The target is a DUF559 domain-containing protein from Oceanithermus, possibly a single domain of it: MPVPYRKDLVTLARKLRKNPTEPEKKLWFACLRRLKQLKGVKVYRQRPMLDYIVDFELRDAKIVVEIDGDSHYLEEASRTKDAQRDAALAEYGYKVVRFTNEQVMKEAEWVCEVIYRLITERLSV

The starting binder is a nanobody: QVQLQESGGGLVQAGGSLRLSCAASGRTSSIYAMGWFRQAPGKEREFVAAILLFIGVTKYVDSVKGRFTISRDNSKNTVYLEMNSLKPEDTAVYYCGAKVTASLLVDDDSYYDYWGQGTQVTVSS

Co-folded model of the target and the binder:
Amino acid sequence: MPVPYRKDLVTLARKLRKNPTEPEKKLWFACLRRLKQLKGVKVYRQRPMLDYIVDFELRDAKIVVEIDGDSHYLEEASRTKDAQRDAALAEYGYKVVRFTNEQVMKEAEWVCEVIYRLITERLSV
Amino acid sequence: QVQLQESGGGLVQAGGSLRLSCAASGRTSSIYAMGWFRQAPGKEREFVAAILLFIGVTKYVDSVKGRFTISRDNSKNTVYLEMNSLKPEDTAVYYCGAKVTASLLVDDDSYYDYWGQGTQVTVSS
Repeated sequence: MPVPYRKDLVTLARKLRKNPTEPEKKLWFACLRRLKQLKGVKVYRQRPMLDYIVDFELRDAKIVVEIDGDSHYLEEASRTKDAQRDAALAEYGYKVVRFTNEQVMKEAEWVCEVIYRLITERLSV
Repeated sequence: QVQLQESGGGLVQAGGSLRLSCAASGRTSSIYAMGWFRQAPGKEREFVAAILLFIGVTKYVDSVKGRFTISRDNSKNTVYLEMNSLKPEDTAVYYCGAKVTASLLVDDDSYYDYWGQGTQVTVSS
């Protein structure tokens, strides 16, 4: 079943897709754009899912990748919203993985290794 | 609860090798990652290496890359730190930590929930 989404998010998603942050560009060009060729995994940027726009959806592996700003983990309201979002996506079989801007900008190889290993784990029988 | 026991420390000449072990017991299925930290006299405890148990991805502080290897044996609930080309500045008490929180933040001691008692590593010049 496709994941439903609010249709009014489409315009904002297009705007976000045209205006990526530096960490989003880094992660896209460092590893994500080649996943279709290397792993047969389609990657969608700034994808409406339920009431949210996710940074990256790895549809075939049912992985959502989020890049959170440096202050994200300092805010208790953000942790509660993350838990609600993760639970809603988990009902559709999706796993959410989160990286900080610093991890993406300074440790992109490690971030890519985590993502590639998660894909292998979720697509194996 | 999770209990951790380090072993394998000792005295070794510079250029030598040691292998540390950390055996986990208790509710080991709840562990997401295990890590090694070290504390030299008068200094704060610092990150050395970590491993994500479910996917085997590793992370190292730059000063030990190429010299230290973290590995796991899931059948024995044990992680290892293989230390080669040891230097006097590696002298410290080495601690094993375990985290049960499902996050990918592994390189600071505040992310870890359980700790061993530590094992002394002394590297003579």

The site centres on a target helix bearing Trp110, Val114, Arg117 and Leu118, which the binder's CDR2 loop covers with hydrophobic side chains. CDR3 reaches target Phe99 and Tyr73. Residues are numbered sequentially along each chain, not by an antibody scheme. All structures and outcomes are computed predictions, untested by experiment. Each candidate is compared with the parent sequence, the best design up to that point.

## Candidate 1: Leu105Phe

Binder Leu105, in CDR3, rests against target Tyr73. With phenylalanine there, predicted affinity falls sharply. No reliable binding arrangement emerges, possibly because a rigid aromatic ring fits poorly where a more flexible chain sat.

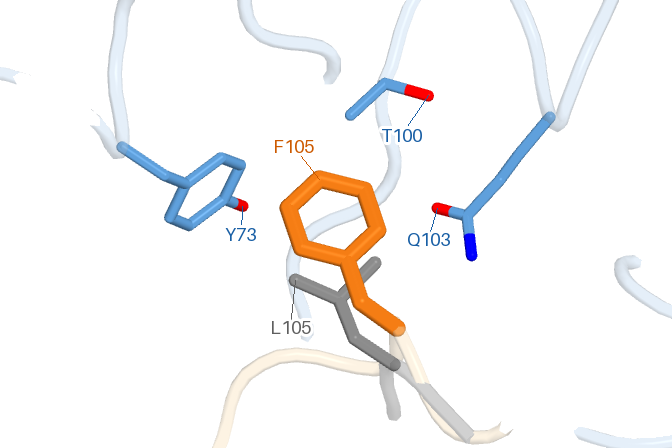
Leu105Phe near target Tyr73 and Gln103, with the old side chain gray, the new one orange and target residues blue. In every panel, a dashed line is a polar contact in that particular model; the discussion ignores those that don't recur across predictions.

## Candidate 2: Gly56Gln + Thr58Met + Leu104Gln

In the binder, Gly56 grazes target Arg117, the Thr58 backbone hydrogen-bonds to target Trp110, and Leu104 touches target Phe99 and Val114. The combination is a large predicted loss, and the binder cannot be placed with confidence. A polar glutamine may suit the hydrophobic surroundings of position 104 poorly, but its effect is not isolated.

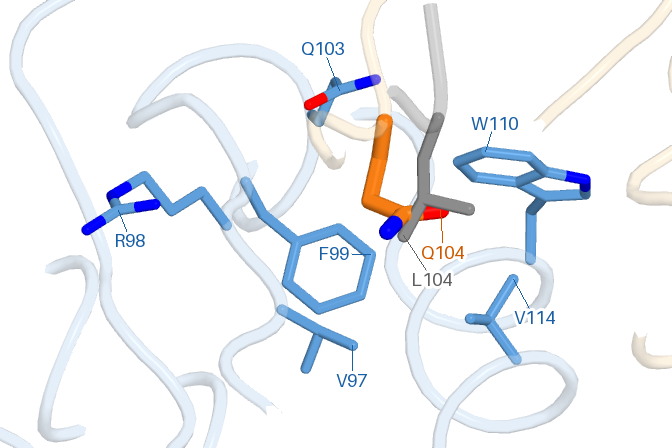
Leu104Gln among target Val97, Phe99 and Val114.

## Candidate 3: Val57Tyr + Leu104His + Leu105Phe

Binder Val57 sits against target Trp110, Glu113, Val114 and Arg117, while the two leucines supply CDR3's hydrophobic contacts. This candidate comes out far behind in the prediction, with no dependable complex. Leu105Phe was damaging alone, so the other substitutions cannot be judged separately.

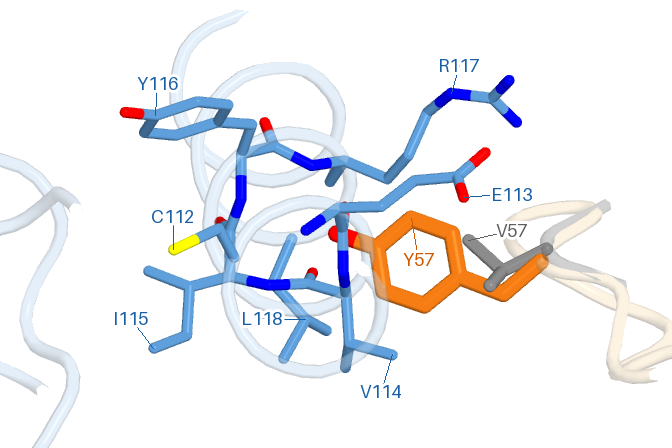
Val57Tyr, overlaid on the parent's pose, near target Glu113, Val114 and Arg117.

## Candidate 4: Tyr32Gln + Ala102Ser + Ser110Asp

None of these binder residues, Tyr32 in CDR1 and the others in CDR3, touches the target consistently. Predicted affinity rises, and the candidate becomes the parent sequence.

Gln32 hydrogen-bonds to target Lys95, and Ser102 to target Asp86 and Arg98, while Asp110 only brushes target Leu74 and Arg79. The backbones of binder Ser102 and Leu104 now bond to that of Arg98, and binder Leu52 takes over Leu104's contact with target Val114. Fastening CDR3 along a target strand plausibly helps, although no single substitution can be credited.

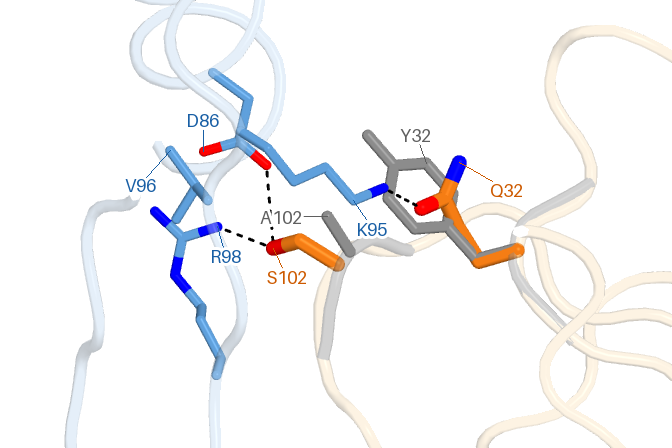
Ala102Ser and Tyr32Gln near target Asp86, Lys95 and Arg98, with the old binder overlaid on the new pose.

## Candidate 5: Ser103Tyr

Binder Ser103 touches only target Tyr73. Tyrosine brings a predicted gain and is carried forward. It lies against target Asp68, His72, Tyr73, Asp82 and Arg98, and hydrogen-bonds to His72 and Asp82. A large ring tipped with a hydroxyl probably fills this polar recess and reaches partners too distant for serine.

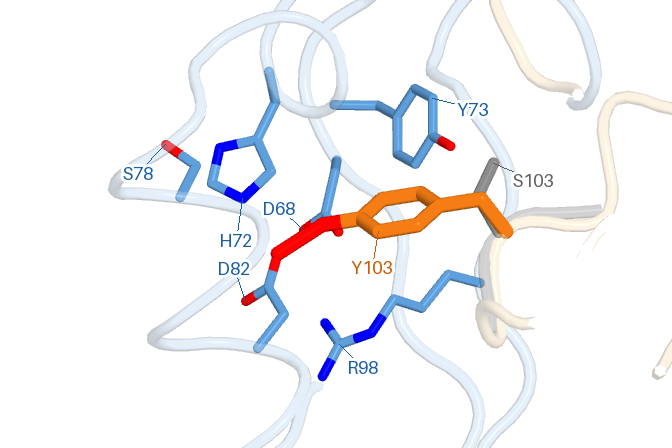
Ser103Tyr among target His72, Tyr73, Asp82 and Arg98.

## Candidate 6: Asp107Ser

Binder Asp107 lies near another negative charge, target Glu107. Predicted affinity is essentially unchanged by serine, so the parent sequence stands. Ser107 makes no persistent contact, and the repulsion it removes apparently costs little.

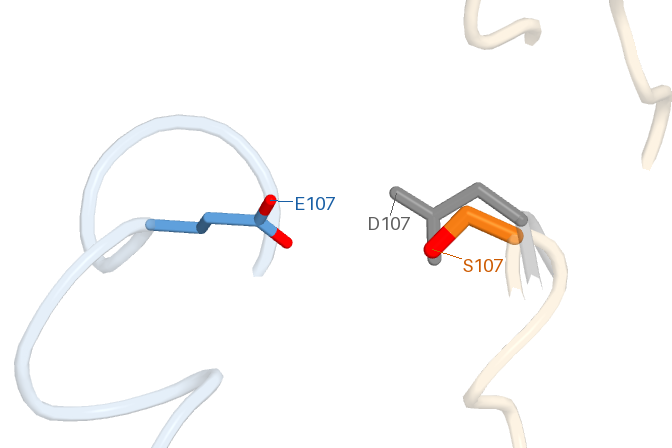
Asp107Ser beside target Glu107.

## Candidate 7: Ile55Pro + Tyr103Gly + Leu105Lys

Binder Ile55 covers target Val114, Arg117 and Leu118, Tyr103 occupies the polar recess, and Leu105 now touches target Gln103. Together the substitutions are expected to reduce affinity greatly. The binder's placement becomes uncertain, perhaps because proline distorts CDR2 while glycine empties the recess.

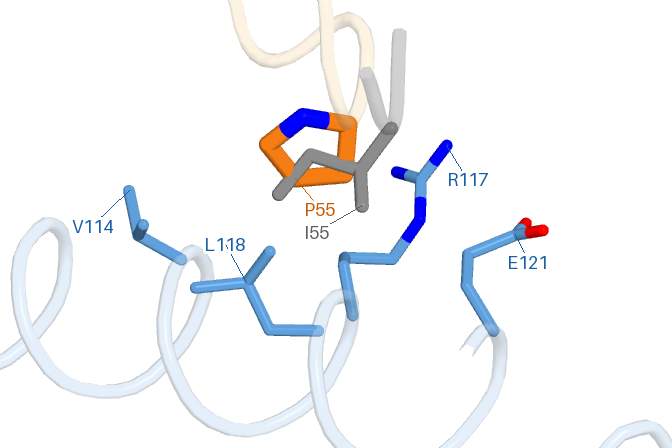
Ile55Pro near target Val114, Arg117 and Leu118.

## Candidate 8: Leu104Tyr

Binder Leu104 meets target Val97 and Phe99, and its backbone bonds to target Arg98 and Gln103. Predicted affinity decreases steeply with tyrosine. The new residue keeps these contacts and adds target Val114, but binder Phe54 leaves target Lys95, and Tyr103 loses its packing with target His72 and its bond to Asp82. The extra bulk seems to disturb the surrounding fit.

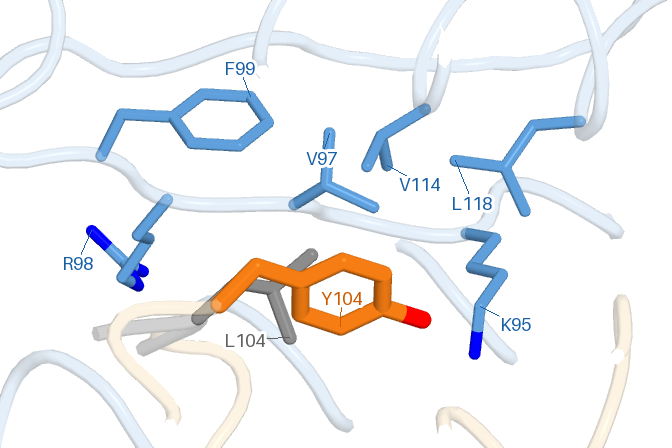
Leu104Tyr among target Val97, Phe99 and Val114.

## Candidate 9: Val57Pro

Binder Val57 nestles between target Trp110, Val114 and Arg117. Proline produces a large predicted loss and leaves no well-defined complex. Its constrained backbone, which lacks an amide hydrogen, may alter the shape that CDR2 presents to the helix.

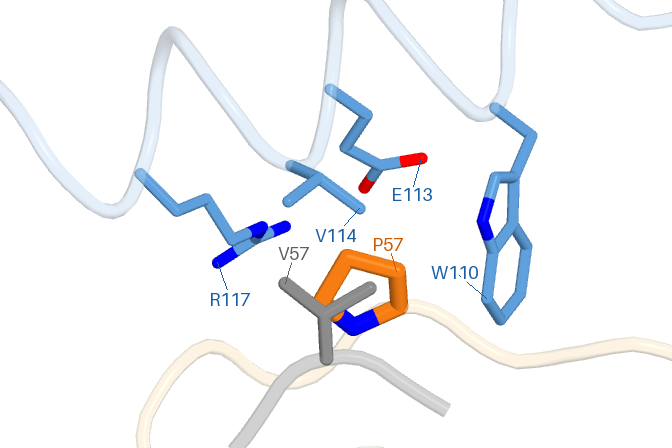
Val57Pro near target Trp110, Val114 and Arg117.

## Candidate 10: Lys59Glu

Binder Lys59 forms a salt bridge with target Glu107 and leans on target Trp110. Reversing the charge puts the candidate far behind in the prediction, without a trustworthy binding mode. Glutamate presumably turns an attraction into a repulsion.

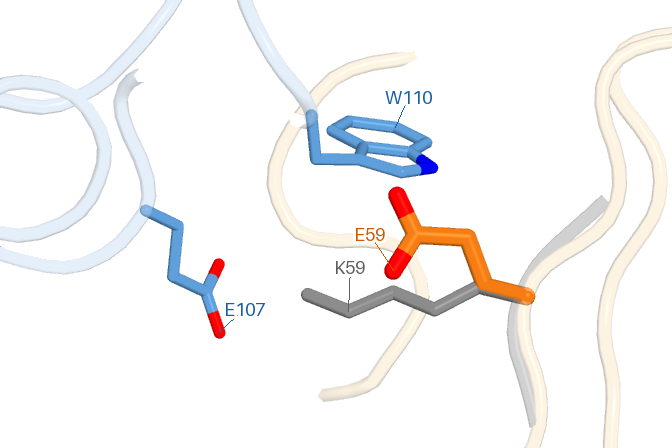
Lys59Glu, overlaid on the parent's pose, beside target Glu107 and Trp110.

## Candidate 11: Phe54Ile

Binder Phe54 spans target Lys95 and Leu118. Isoleucine is expected to reduce affinity substantially. It touches target Glu121 instead. In CDR3, Ser102 packs less against target Arg98, and Tyr103 leaves target Asp82 and bonds to Asp68. The aromatic ring may therefore help to seat both loops.

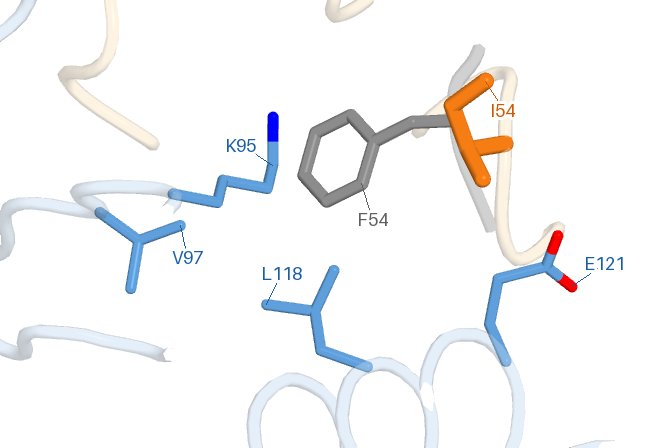
Phe54Ile near target Lys95, Leu118 and Glu121.

## Candidate 12: Phe54Trp + Ser102His + Tyr103Asn

Binder Phe54 contacts target Lys95 and Leu118, Ser102 bonds to target Asp86 and Arg98, and Tyr103 fills the recess. Predicted affinity decreases. Trp54 retains both partners, whereas His102 has no stable contact and Asn103 reaches only target Tyr73. Binder Gln32 also loses its bond to Lys95. The lost CDR3 interactions are a likely cause, though the substitutions are not separated.

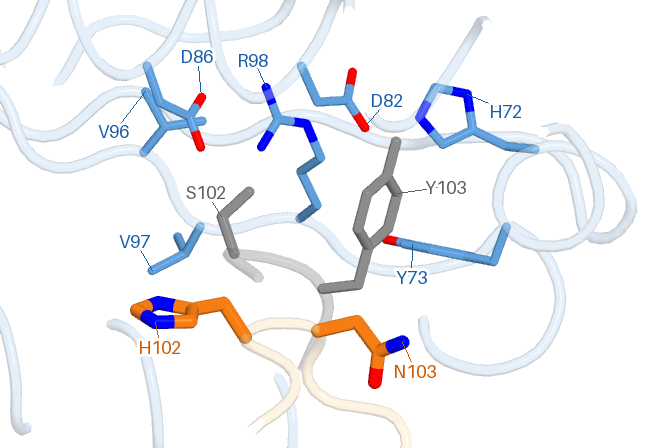
Tyr103Asn and Ser102His near target Tyr73, Asp82, Asp86 and Arg98.

## Candidate 13: Ile55Leu

Binder Ile55 rests on target Val114, Arg117 and Leu118. Its isomer gives a large predicted loss. Local contacts do not explain this, since Leu55 keeps those partners, adds target Glu121 and makes a backbone bond to Arg117. The cost may lie in CDR3, where Tyr103 parts from target Asp82 and Ser102 loses its packing with target Arg98.

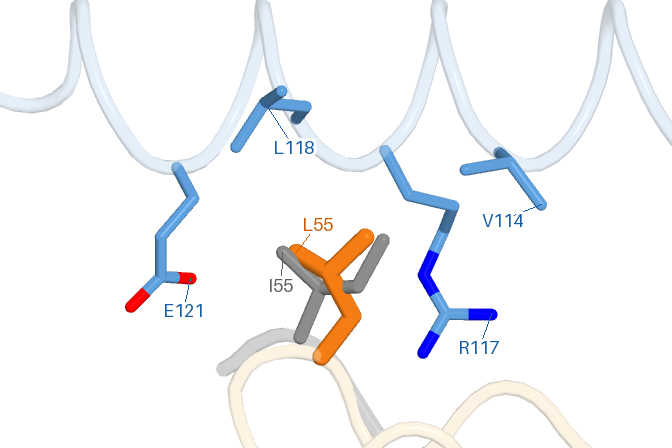
Ile55Leu among target Val114, Arg117, Leu118 and Glu121.

## Candidate 14: Thr101Val + Ser102Asp + Tyr103His

Binder Thr101 touches target Tyr73, while Ser102 and Tyr103 engage the polar surface around target Asp82, Asp86 and Arg98. Predicted affinity falls a long way. Val101 and Asp102 merely skim target Arg79, His103 meets target Arg98 and Thr100 without the former hydrogen bonds, and binder Tyr111 releases the backbone of target Asp70. Placing an acid near target Asp86 may contribute.

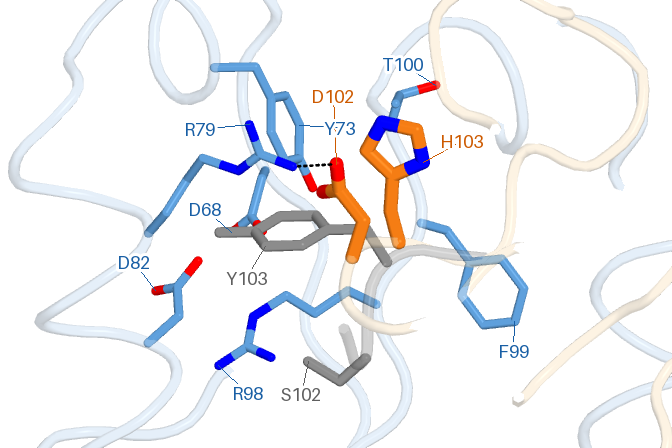
Tyr103His and Ser102Asp near target Arg79, Asp82, Arg98 and Thr100.

## Candidate 15: Leu105Lys

Binder Leu105 lies against target Gln103. Lysine comes out ahead in the prediction and is kept, suggesting that the other substitutions caused the loss in candidate 7. Its contact partner is unchanged, so the contacts leave the gain unexplained. A flexible, positive side chain may suit the nearby target Glu102 and Glu107, although no salt bridge appears.

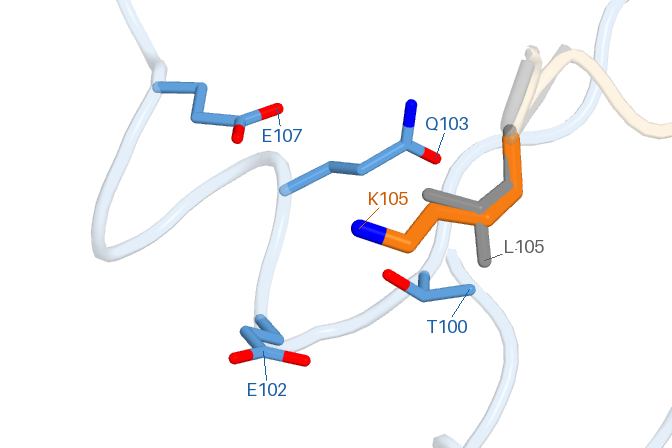
Leu105Lys near target Glu102, Gln103 and Glu107.

## The resulting design

The best design, Tyr32Gln + Ala102Ser + Ser103Tyr + Leu105Lys + Ser110Asp, comes out far ahead of the start in the prediction, with a confidently modelled interface: QVQLQESGGGLVQAGGSLRLSCAASGRTSSIQAMGWFRQAPGKEREFVAAILLFIGVTKYVDSVKGRFTISRDNSKNTVYLEMNSLKPEDTAVYYCGAKVTSYLKVDDDDYYDYWGQGTQVTVSS

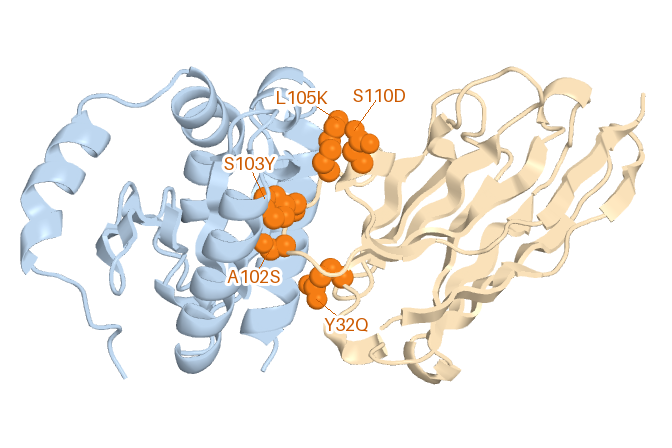
The whole final complex, with the target pale blue, the binder pale orange and substituted side chains as orange spheres.

The predictions favor a binder that grips two adjoining surfaces. On the target's Trp110 helix, CDR2 supplies closely fitted hydrophobic residues, including an aromatic Phe54 and the β-branched Ile55 and Val57, with a positive Lys59 facing target Glu107. Along the target's Arg98 strand, CDR3 does best with a small hydrogen-bonding Ser102, a Tyr103 that reaches target Asp82, an aliphatic Leu104 and a flexible, positive Lys105. Binder Gln32 adds a polar link to target Lys95.

The predictions disfavor proline at binder position 57, an acid at 59, and the aromatic rings tried at 104 and 105. Even conservative substitutions at 54 and 55 are costly, and added local contacts bring no predicted benefit when binder Tyr103 loses its bond to target Asp82.